Designing a minibinder against a YppE family protein

The target is a YppE family protein from Peribacillus, possibly a single domain of it: MTYKSLHETTIELLQYANECMNRYESVRNNLELKFDFYSDIKPFCDKVYHLAKEWEELSQNWIKKEQPRYTNMSGIIQTIDNLNNVAVSSFDRKTSYKRFIDHYQSVTFHLNKVANSTRV

The starting binder has 89 residues: SPLEKQVIKAVKDAEKEFLDDHSDPEDRKIIREAFKIVLDEVKEAFKENEESGGETIEVRHFRNASDLELKLLFSLKAEEHIKEIIKQQ

A model of the two together, with the target as the first chain:
């Protein structure tokens, strides 16, 4: 059985996480960057949230059927929480660098683990 | 209302996080002034919502936003008020 949809969704979330990292660096270094909360910030965060919900469902089905050795639903839920936080925090210059990097590294570590486990 | 309490809490949480990055007493005073303005704006928004025949657009936005989104929104609003307060000195 293949899990191509889970793999592709995981890769898409990785792309969003990397977009967040790039934005955070730009926001910290450029005071001229401005985003409108309702037309820029919230739509991006909503997009990440909805894709993460799809990823949660796909991951749940995968874990239930395959019982992968190093992935469980607790880790999936934690990754989603961190990803939603990273999405919002990436727009905020006042987010601690250490806190943002810690969340980003946790998210990408777990996403890469799922992507590697679902590679065809 | 439960929503108003949730939104006010988000203002207070944003204020605390903002103050955590600033130790200078004069900066902290300006920050607190800015967040009082933000809080008053929130209370006025809910008063206007109560006086309307339905839900205002602003209160609907609050209801649809996560706690993290609300904290970010109020931090940004406070930054604008801080700029205005400093400009008037």
């Amino acid at each position: 059985m293949t899990y191509k949809s889970l793999h592709e969704t995981t890769i898409e979330l990785l792309q969003y996480a990397n977009e967040c990292m790039n934005r955070y660096e730009s926001v910290r270094n450029n005071l001229e960057l401005k985003f409108d909360f309702y037309s820029d910030i919230k739509p991006f965060c909503d997009k990440v949230y909805h894709l993460a919900k799809e990823w949660e469902e796909l991951s749940q089905n995968w874990i239930k059927k395959e019982q992968p050795r190093y992935t469980n639903m607790s880790g999936i839920i934690q990754t989603i929480d961190n990803l939603n936080n990273v999405a919002v925090s990436s727009f905020d210059r006042k987010t601690s660098y250490k806190r943002f990097i810690d969340h980003y590294q946790s998210v990408t570590f777990h996403l890469n683990k799922v992507a590697n486990s679902t590679r065809v | 209302s439960p929503l108003e309490k949730q939104v006010i809490k988000a203002v207070k949480d944003a204020e605390k996080e903002f103050l955590d990055d600033h130790s200078d007493p004069e900066d902290r005073k300006i920050i607190r002034e800015a967040f009082k303005i933000v809080l008053d704006e929130v209370k006025e928004a809910f008063k206007e919502n109560e006086e309307s025949g339905g839900e205002t657009i602003e209160v609907r936005h609050f209801r649809n936003a996560s706690d993290l989104e609300l904290k970010l929104l109020f931090s940004l609003k406070a930054e604008e008020h801080i700029k205005e307060i400093i400009k008037q000195q």

The site combines the target's helical residues Phe37, Tyr38, Ile41, Lys42, Cys45, Asp46, Asn85, Val88, Ser89 and Phe91 with loop residues Lys34, Phe35, Asp92, Arg93 and Lys94. The binder meets it with His61 and Asn64 on helix 3, and Leu68, Glu69, Leu72 and Leu73 on helix 4. All structures and binding effects here come from prediction, not from experiments at the bench. Every swap is in the binder, and each mutant is compared with the parent, the best design so far.

What happens with Phe18Gln and Glu69Ala together? Phe18, on helix 1, grazes target Lys94. Glu69 rests against target Phe37 and Val88 and forms a salt bridge with Lys42, though it also lies near the like-charged Asp46. The mutant ranks far worse, and its position on the target is uncertain. Alanine cannot make the salt bridge, a plausible cost, but Gln18 may contribute too.

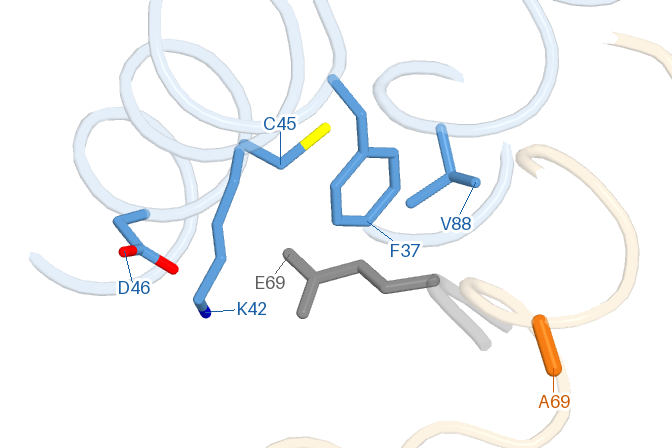
Glu69Ala on the parent's pose near target Phe37, Lys42, Asp46 and Val88, with the old side chain gray, the new one orange and target residues blue. The close-ups each come from a single predicted structure, whose polar contacts are dashed; the text follows the consensus of the predictions, so the two can differ.

How does Phe18Gln fare alongside Leu73Trp and Glu79Arg? Leu73 lies against the target's aromatic pair, Phe37 and Tyr38, while Phe18 and helix 4's Glu79 only brush Lys94. Predicted binding is far worse, with no reliable placement. Tryptophan may be too bulky for the space, and arginine puts a positive charge near a target lysine.

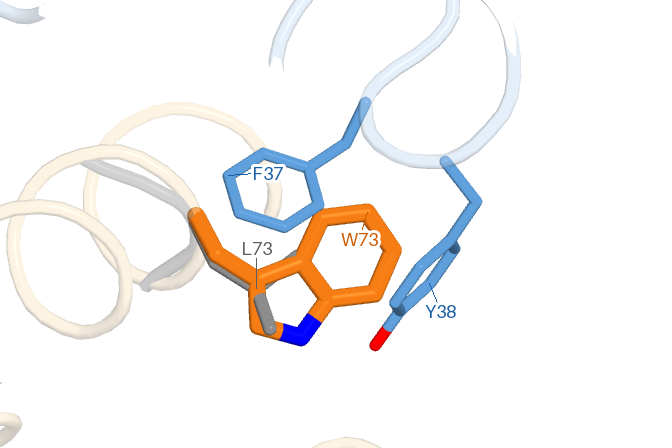
Leu73Trp on the parent's pose, with target Phe37 and Tyr38.

What does Ala65Ser do alone? Ala65 sits in the loop between helices 3 and 4, just reaching target Lys42. This mutant ranks better and becomes the parent. Ser65 lightly touches both Phe37 and Lys42, while binder Glu17 now approaches the like-charged target Asp92. The gain belongs to the serine, although these contacts hardly explain it; its hydroxyl may help settle the loop.

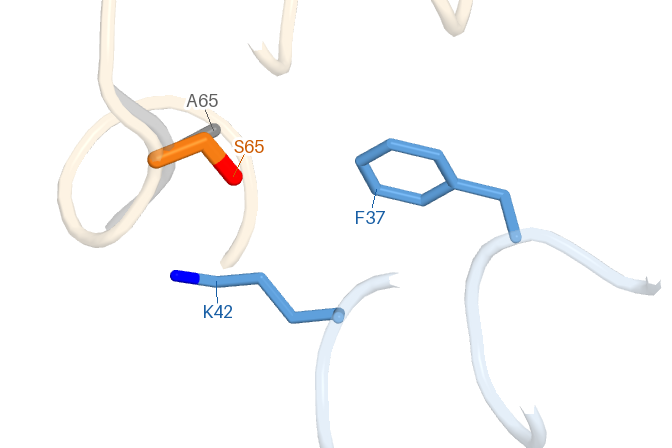
Ala65Ser beside target Phe37 and Lys42.

Can the new parent take Phe18Val and Leu68Phe? Here Phe18 leans on target Lys94, and Leu68 covers Asn85 and Val88. The pair is predicted to bind far worse. Phe68 keeps the leucine's partners, but Val18 scarcely reaches Lys94. That lysine trades its salt bridge with binder Asp21 for one with Glu79, Glu69 loses target Val88, and Glu17 leaves Asp92. A smaller side chain at one spot and a larger one at another seem to disturb the fit around them.

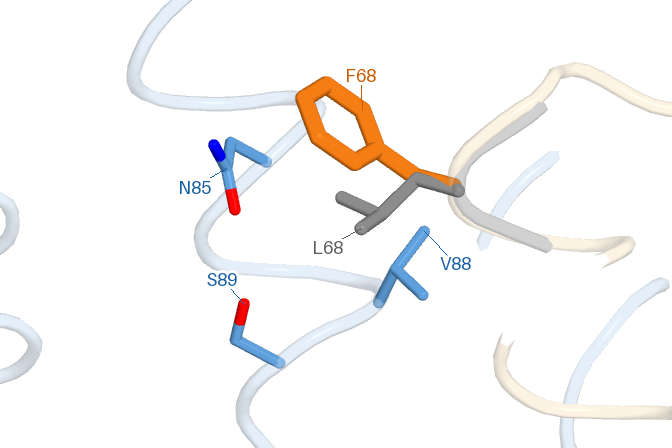
Leu68Phe with target Asn85, Val88 and Ser89.

What about His61Val, Leu68Thr and Leu72Lys? His61 meets target Tyr38, Leu68 meets Asn85 and Val88, and Leu72 nestles against Ile41, Val88 and Asp92. The result ranks far worse and has no dependable bound arrangement. Lysine might in principle pair with Asp92, but replacing both leucines with polar residues probably strips the hydrophobic cover from Ile41 and Val88.

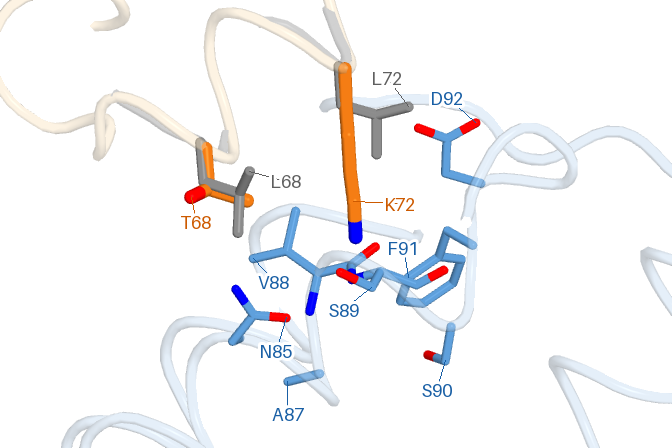
Leu72Lys and Leu68Thr on the parent's pose, near target Asn85, Val88, Phe91 and Asp92.

Are Glu69Asp and Glu79Thr interchangeable with what they replace? Glu69 bridges to target Lys42 and lies along Phe37 and Val88; Glu79 skims Lys94. The mutant is predicted to bind far worse, and where it sits is unclear. Aspartate keeps the charge but is one carbon shorter, so reach may matter at 69, though the effect of Thr79 cannot be separated.

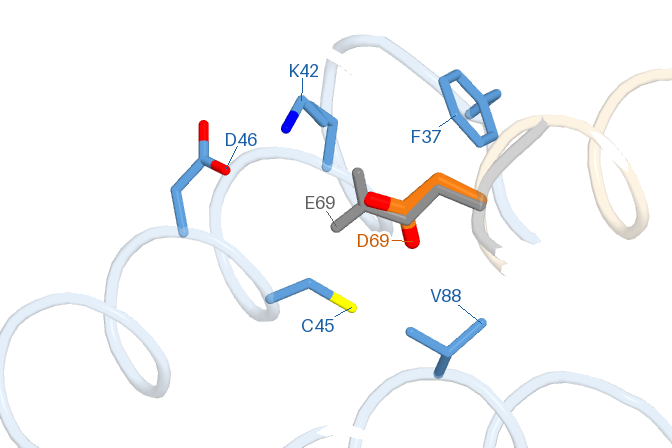
Glu69Asp on the parent's pose, among target Phe37, Lys42, Asp46 and Val88.

How do Phe18Leu and Asp21Asn affect helix 1? Both old residues engage target Lys94, Phe18 by packing and Asp21 through a salt bridge. This design ranks far worse, without a trustworthy placement. Removing the ring and the negative charge together likely loosens the hold on that lysine.

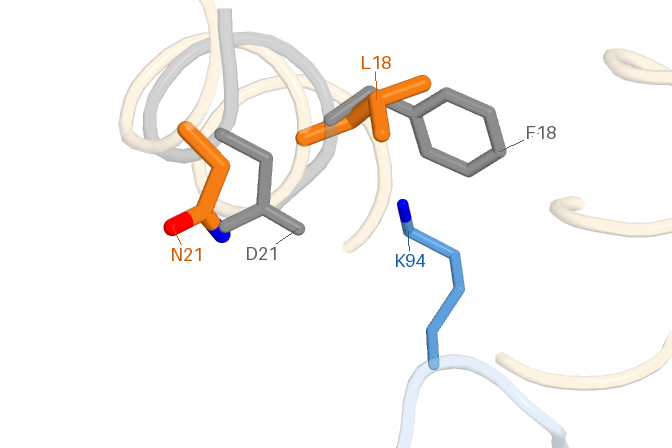
Phe18Leu and Asp21Asn on the parent's pose, beside target Lys94.

What comes of His61Tyr, Glu79Asn and Lys83Phe? His61 contacts target Tyr38, Glu79 is at the fringe of Lys94, and Lys83, on helix 4, sits near the like-charged Lys34. Binding is predicted to be far worse, and no clear complex emerges. Any relief of repulsion at 83 is apparently outweighed, but the contacts do not show by what.

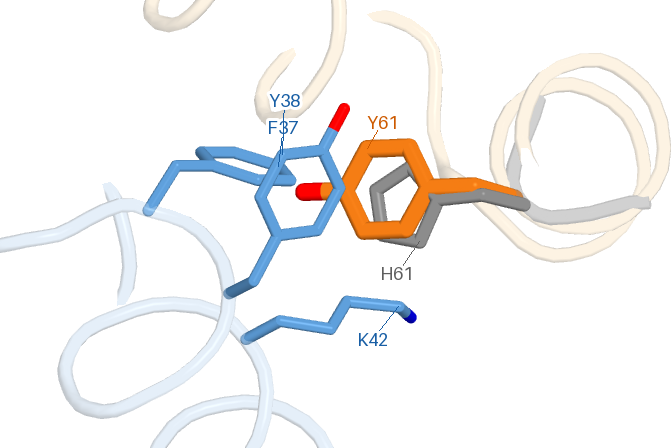
His61Tyr on the parent's pose, with target Phe37, Tyr38 and Lys42.

What if two side chains are shortened, with Glu17Asp and Leu76Ala? Glu17, on helix 1, is near target Asp92, and Leu76, on helix 4, makes glancing contact with Ile41. The mutant ranks far worse and cannot be placed with confidence. Such marginal contacts explain little. Leu76 may also support the binder's fold, and aspartate suits a helix less well than glutamate.

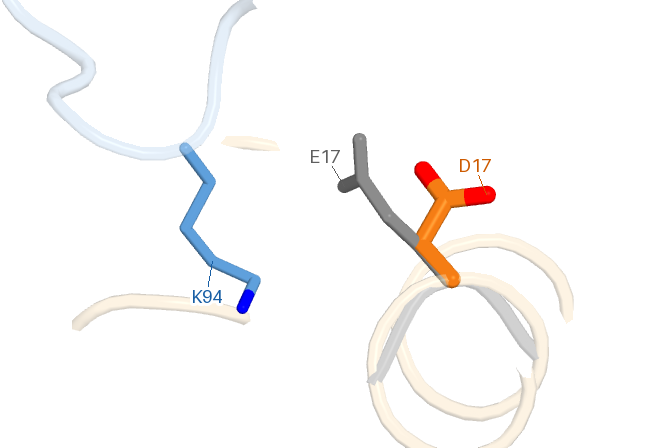
Glu17Asp on the parent's pose, near target Lys94.

Where do Asn64Glu and Leu73Asn lead? Asn64 makes a backbone hydrogen bond to target Lys42, and in this parent Leu73 rests on Phe37. They lead to far worse predicted binding. Both contacts survive, but the binder shifts: Asp21 loses its salt bridge to target Lys94, Glu69 stops packing against Lys42, and Glu17 moves away from Asp92. A polar amide is probably a poor substitute for leucine against an aromatic ring.

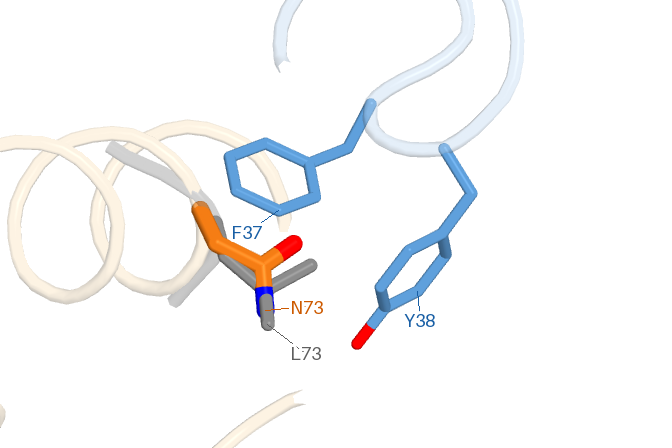
Leu73Asn with target Phe37 and Tyr38.

And Leu72Ser with Leu73Ile? Leu72 spans target Ile41, Val88 and Asp92, while its neighbor contacts Phe37. This one ranks far worse, its binding mode unresolved. Serine gives up most of the hydrophobic surface at 72, and isoleucine, branching closer to the backbone, may not reproduce leucine's fit.

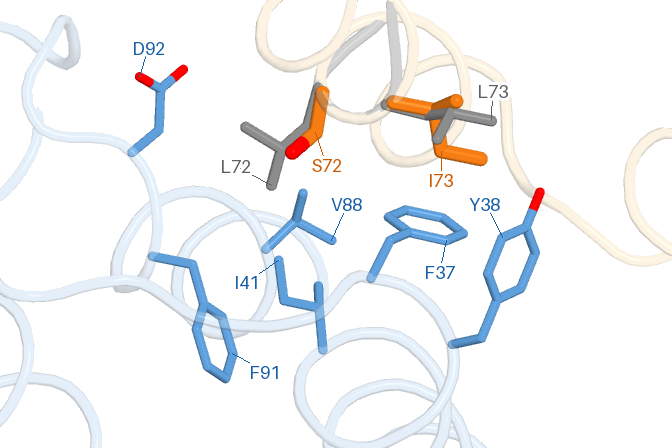
Leu72Ser and Leu73Ile on the parent's pose, with target Phe37, Tyr38, Ile41, Val88 and Asp92.

What is the effect of His22Asn, Ile37Lys and His61Arg? The binder's His22, in a loop, and Ile37, on helix 2, have no lasting contact with the target; His61 lies against target Tyr38. The mutant is predicted to bind better, and all three swaps pass into the new parent. Arg61 stays on Tyr38, while the other two remain off the interface. Arginine's flat, charged end can stack well on an aromatic ring, but the credit may lie with any of the three.

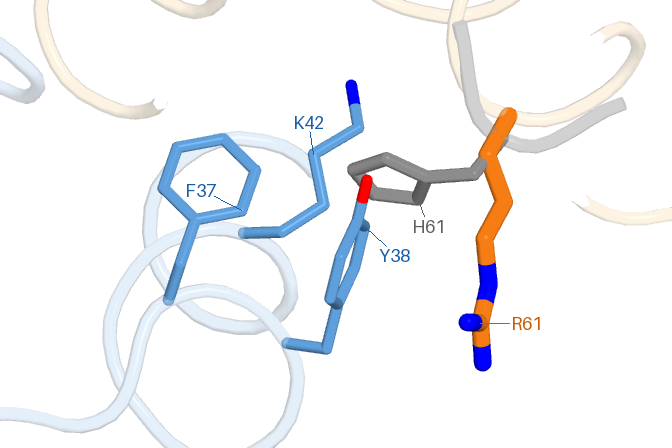
His61Arg with target Phe37, Tyr38 and Lys42.

How does this parent respond to Asp21Phe, Leu72Ile and Lys83Arg? Asp21 pairs with target Lys94, Leu72 sits against Ile41, Val88 and Asp92, and Lys83 is close to Lys34. The mutant ranks far worse. It docks differently, with Phe21 on target Tyr38, Ile72 against Phe37, Lys42, Cys45 and Val88, and Arg83 out of steady contact. Losing the salt bridge while reshaping position 72 may undo the original arrangement, and the new contacts evidently do not compensate.

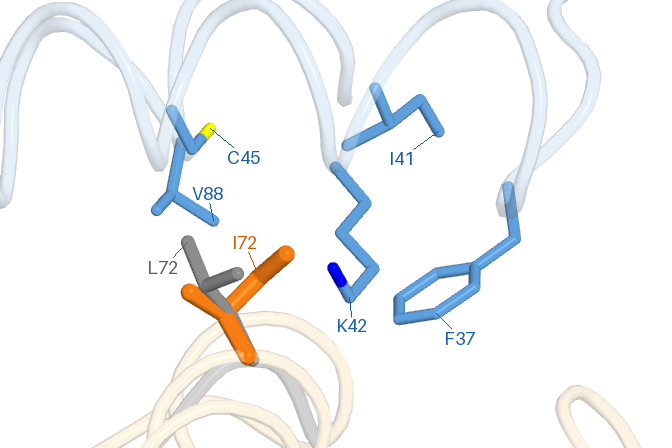
Leu72Ile, with the old binder laid onto the new pose, near target Phe37, Ile41, Lys42, Cys45 and Val88.

What happens when Asp21Asn and Glu69Ala neutralize two acids? Asp21 forms a salt bridge with target Lys94, and Glu69 forms one with Lys42. The mutant is predicted to bind worse. The binder adopts another orientation, in which Asn21 meets target Tyr38 and Ala69 only grazes Val88. The two bridges probably help set how the binder lies across the site.

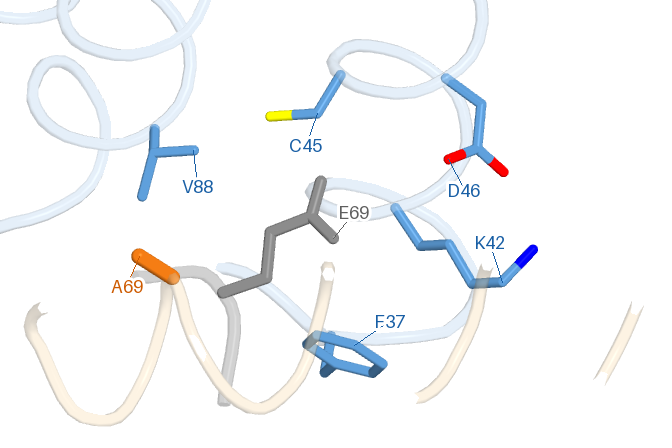
Glu69Ala with target Phe37, Lys42, Asp46 and Val88.

What do Lys37Ile, Asp40Glu and Asn64Lys change? The binder's Lys37 and Asp40, on helix 2, make no regular target contact, and Asn64 has its backbone hydrogen bond to target Lys42. The mutant ranks about the same, so the parent stays. Lys64 keeps the bond, as expected when it does not depend on the binder's side chain, and helix 2 remains clear. Restoring isoleucine at no evident cost suggests that Lys37 is not the source of the earlier gain, though the other swaps could mask an effect.

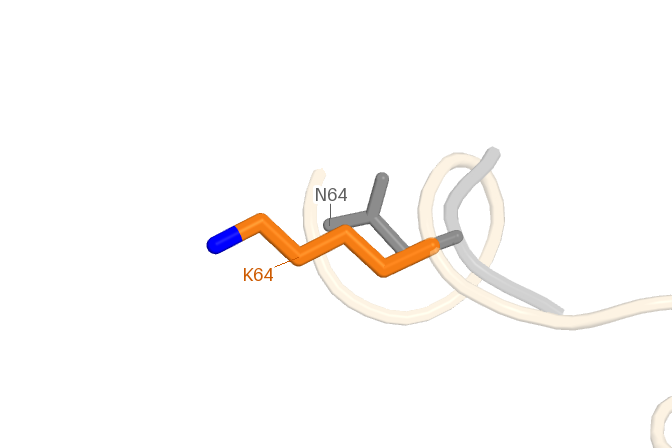
Asn64Lys, with no target residue near enough to be drawn.

How about Glu17Pro and Leu73Ala? Glu17 lies near the like charge of target Asp92, and Leu73 covers Phe37 and Tyr38. Predicted binding turns out far worse. Pro17 has no stable target contact, and Ala73 keeps Phe37 but loses Tyr38. Reduced aromatic contact and a proline disrupting helix 1 are both plausible causes.

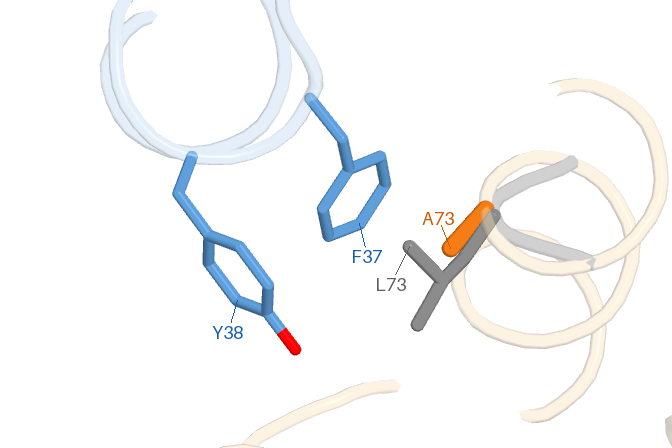
Leu73Ala beside target Phe37 and Tyr38.

What follows from Leu72Phe and Leu73Pro? Between them, these leucines cover target Phe37, Tyr38, Ile41, Val88 and Asp92. The design ranks far worse. It settles in a different position, with Phe72 on target Cys45, Asp46 and Val88, and Pro73 disengaged. Proline lacks the backbone hydrogen that a helix needs, so it likely distorts helix 4 just where it meets the target.

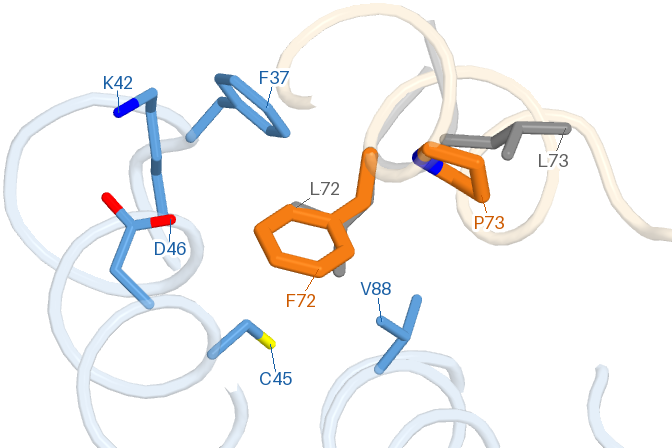
Leu72Phe and Leu73Pro, with the old binder laid onto the new pose, near target Phe37, Cys45, Asp46 and Val88.

What about Lys83Arg paired with Ile86Lys, toward the end of helix 4? Lys83 neighbors target Lys34, while Ile86 has no consistent partner on the target. This mutant ranks better and takes over as parent. Arg83 is still near the like-charged Lys34, and Lys86 stays off the interface, so these contacts do not account for the gain. Lys83Arg also appears in an earlier mutant that ranks far worse, a reminder that a swap's companions matter.

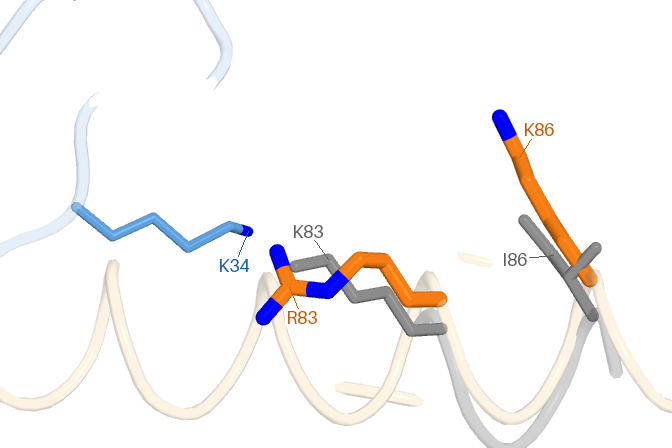
Lys83Arg and Ile86Lys, with target Lys34.

How do Arg61Ile and Leu73Asp fare? Arg61 lies on target Tyr38, and Leu73 on both Phe37 and Tyr38. The mutant is predicted to bind far worse and finds no convincing position. Aspartate would put a negative charge against aromatic rings, while the shorter isoleucine may weaken the other contact with Tyr38.

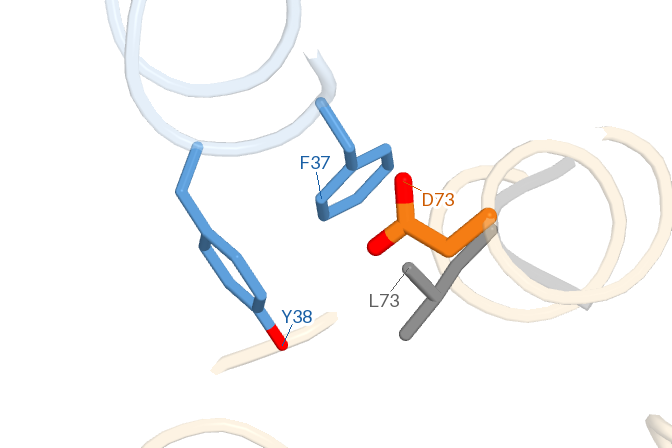
Leu73Asp on the parent's pose, with target Phe37 and Tyr38.

The best design overall carries His22Asn, Ile37Lys, His61Arg, Ala65Ser, Lys83Arg and Ile86Lys. It ranks far better than the start, and its interface is predicted with confidence. In it, Leu76 rests on target Phe37 and Glu79 forms a salt bridge with target Arg93.

Its sequence is: SPLEKQVIKAVKDAEKEFLDDNSDPEDRKIIREAFKKVLDEVKEAFKENEESGGETIEVRRFRNSSDLELKLLFSLKAEEHIREIKKQQ

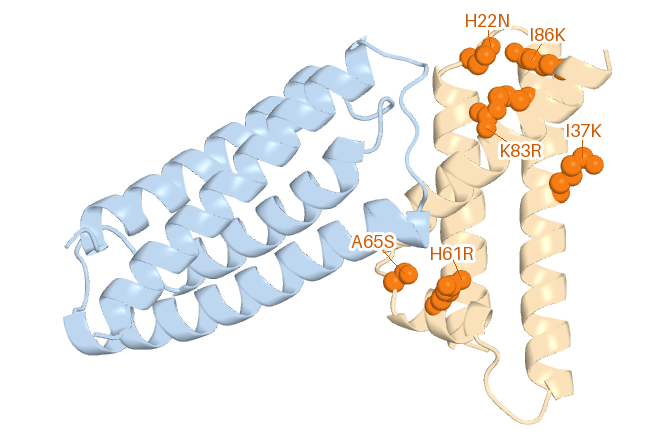
The final complex, with the target pale blue, the binder pale orange and side chains that differ from the start as orange spheres.

So what does this target want? The predictions favor leucines at binder positions 68, 72 and 73, covering the hydrophobic patch of target Phe37, Tyr38, Ile41 and Val88, with Leu76 alongside. Every mutant that replaces one of them ranks far worse, whether the newcomer is smaller, bulkier, polar or differently branched. Each of those mutants carries several swaps, so the evidence is a pattern rather than proof for any one position.

Around that patch, the predictions favor acids that reach the target's basic residues: Glu69 for Lys42, Asp21 for Lys94 and Glu79 for Arg93, with the ring of Phe18 also against Lys94. Serine is favored over alanine at 65, the only swap tested alone. Arginine suits position 61 beside target Tyr38, and Arg83 with Lys86 is favored as a pair. Position 64 bonds through its backbone and accepts lysine, and the positions tried on helix 2 appear tolerant.

The predictions argue against neutralizing or shortening the bridging acids, putting polar residues on the hydrophobic patch, and placing proline in the binding helices. They give no support to removing like-charge neighbors at any price, since the best design still has them near target Lys34, Asp46 and Asp92.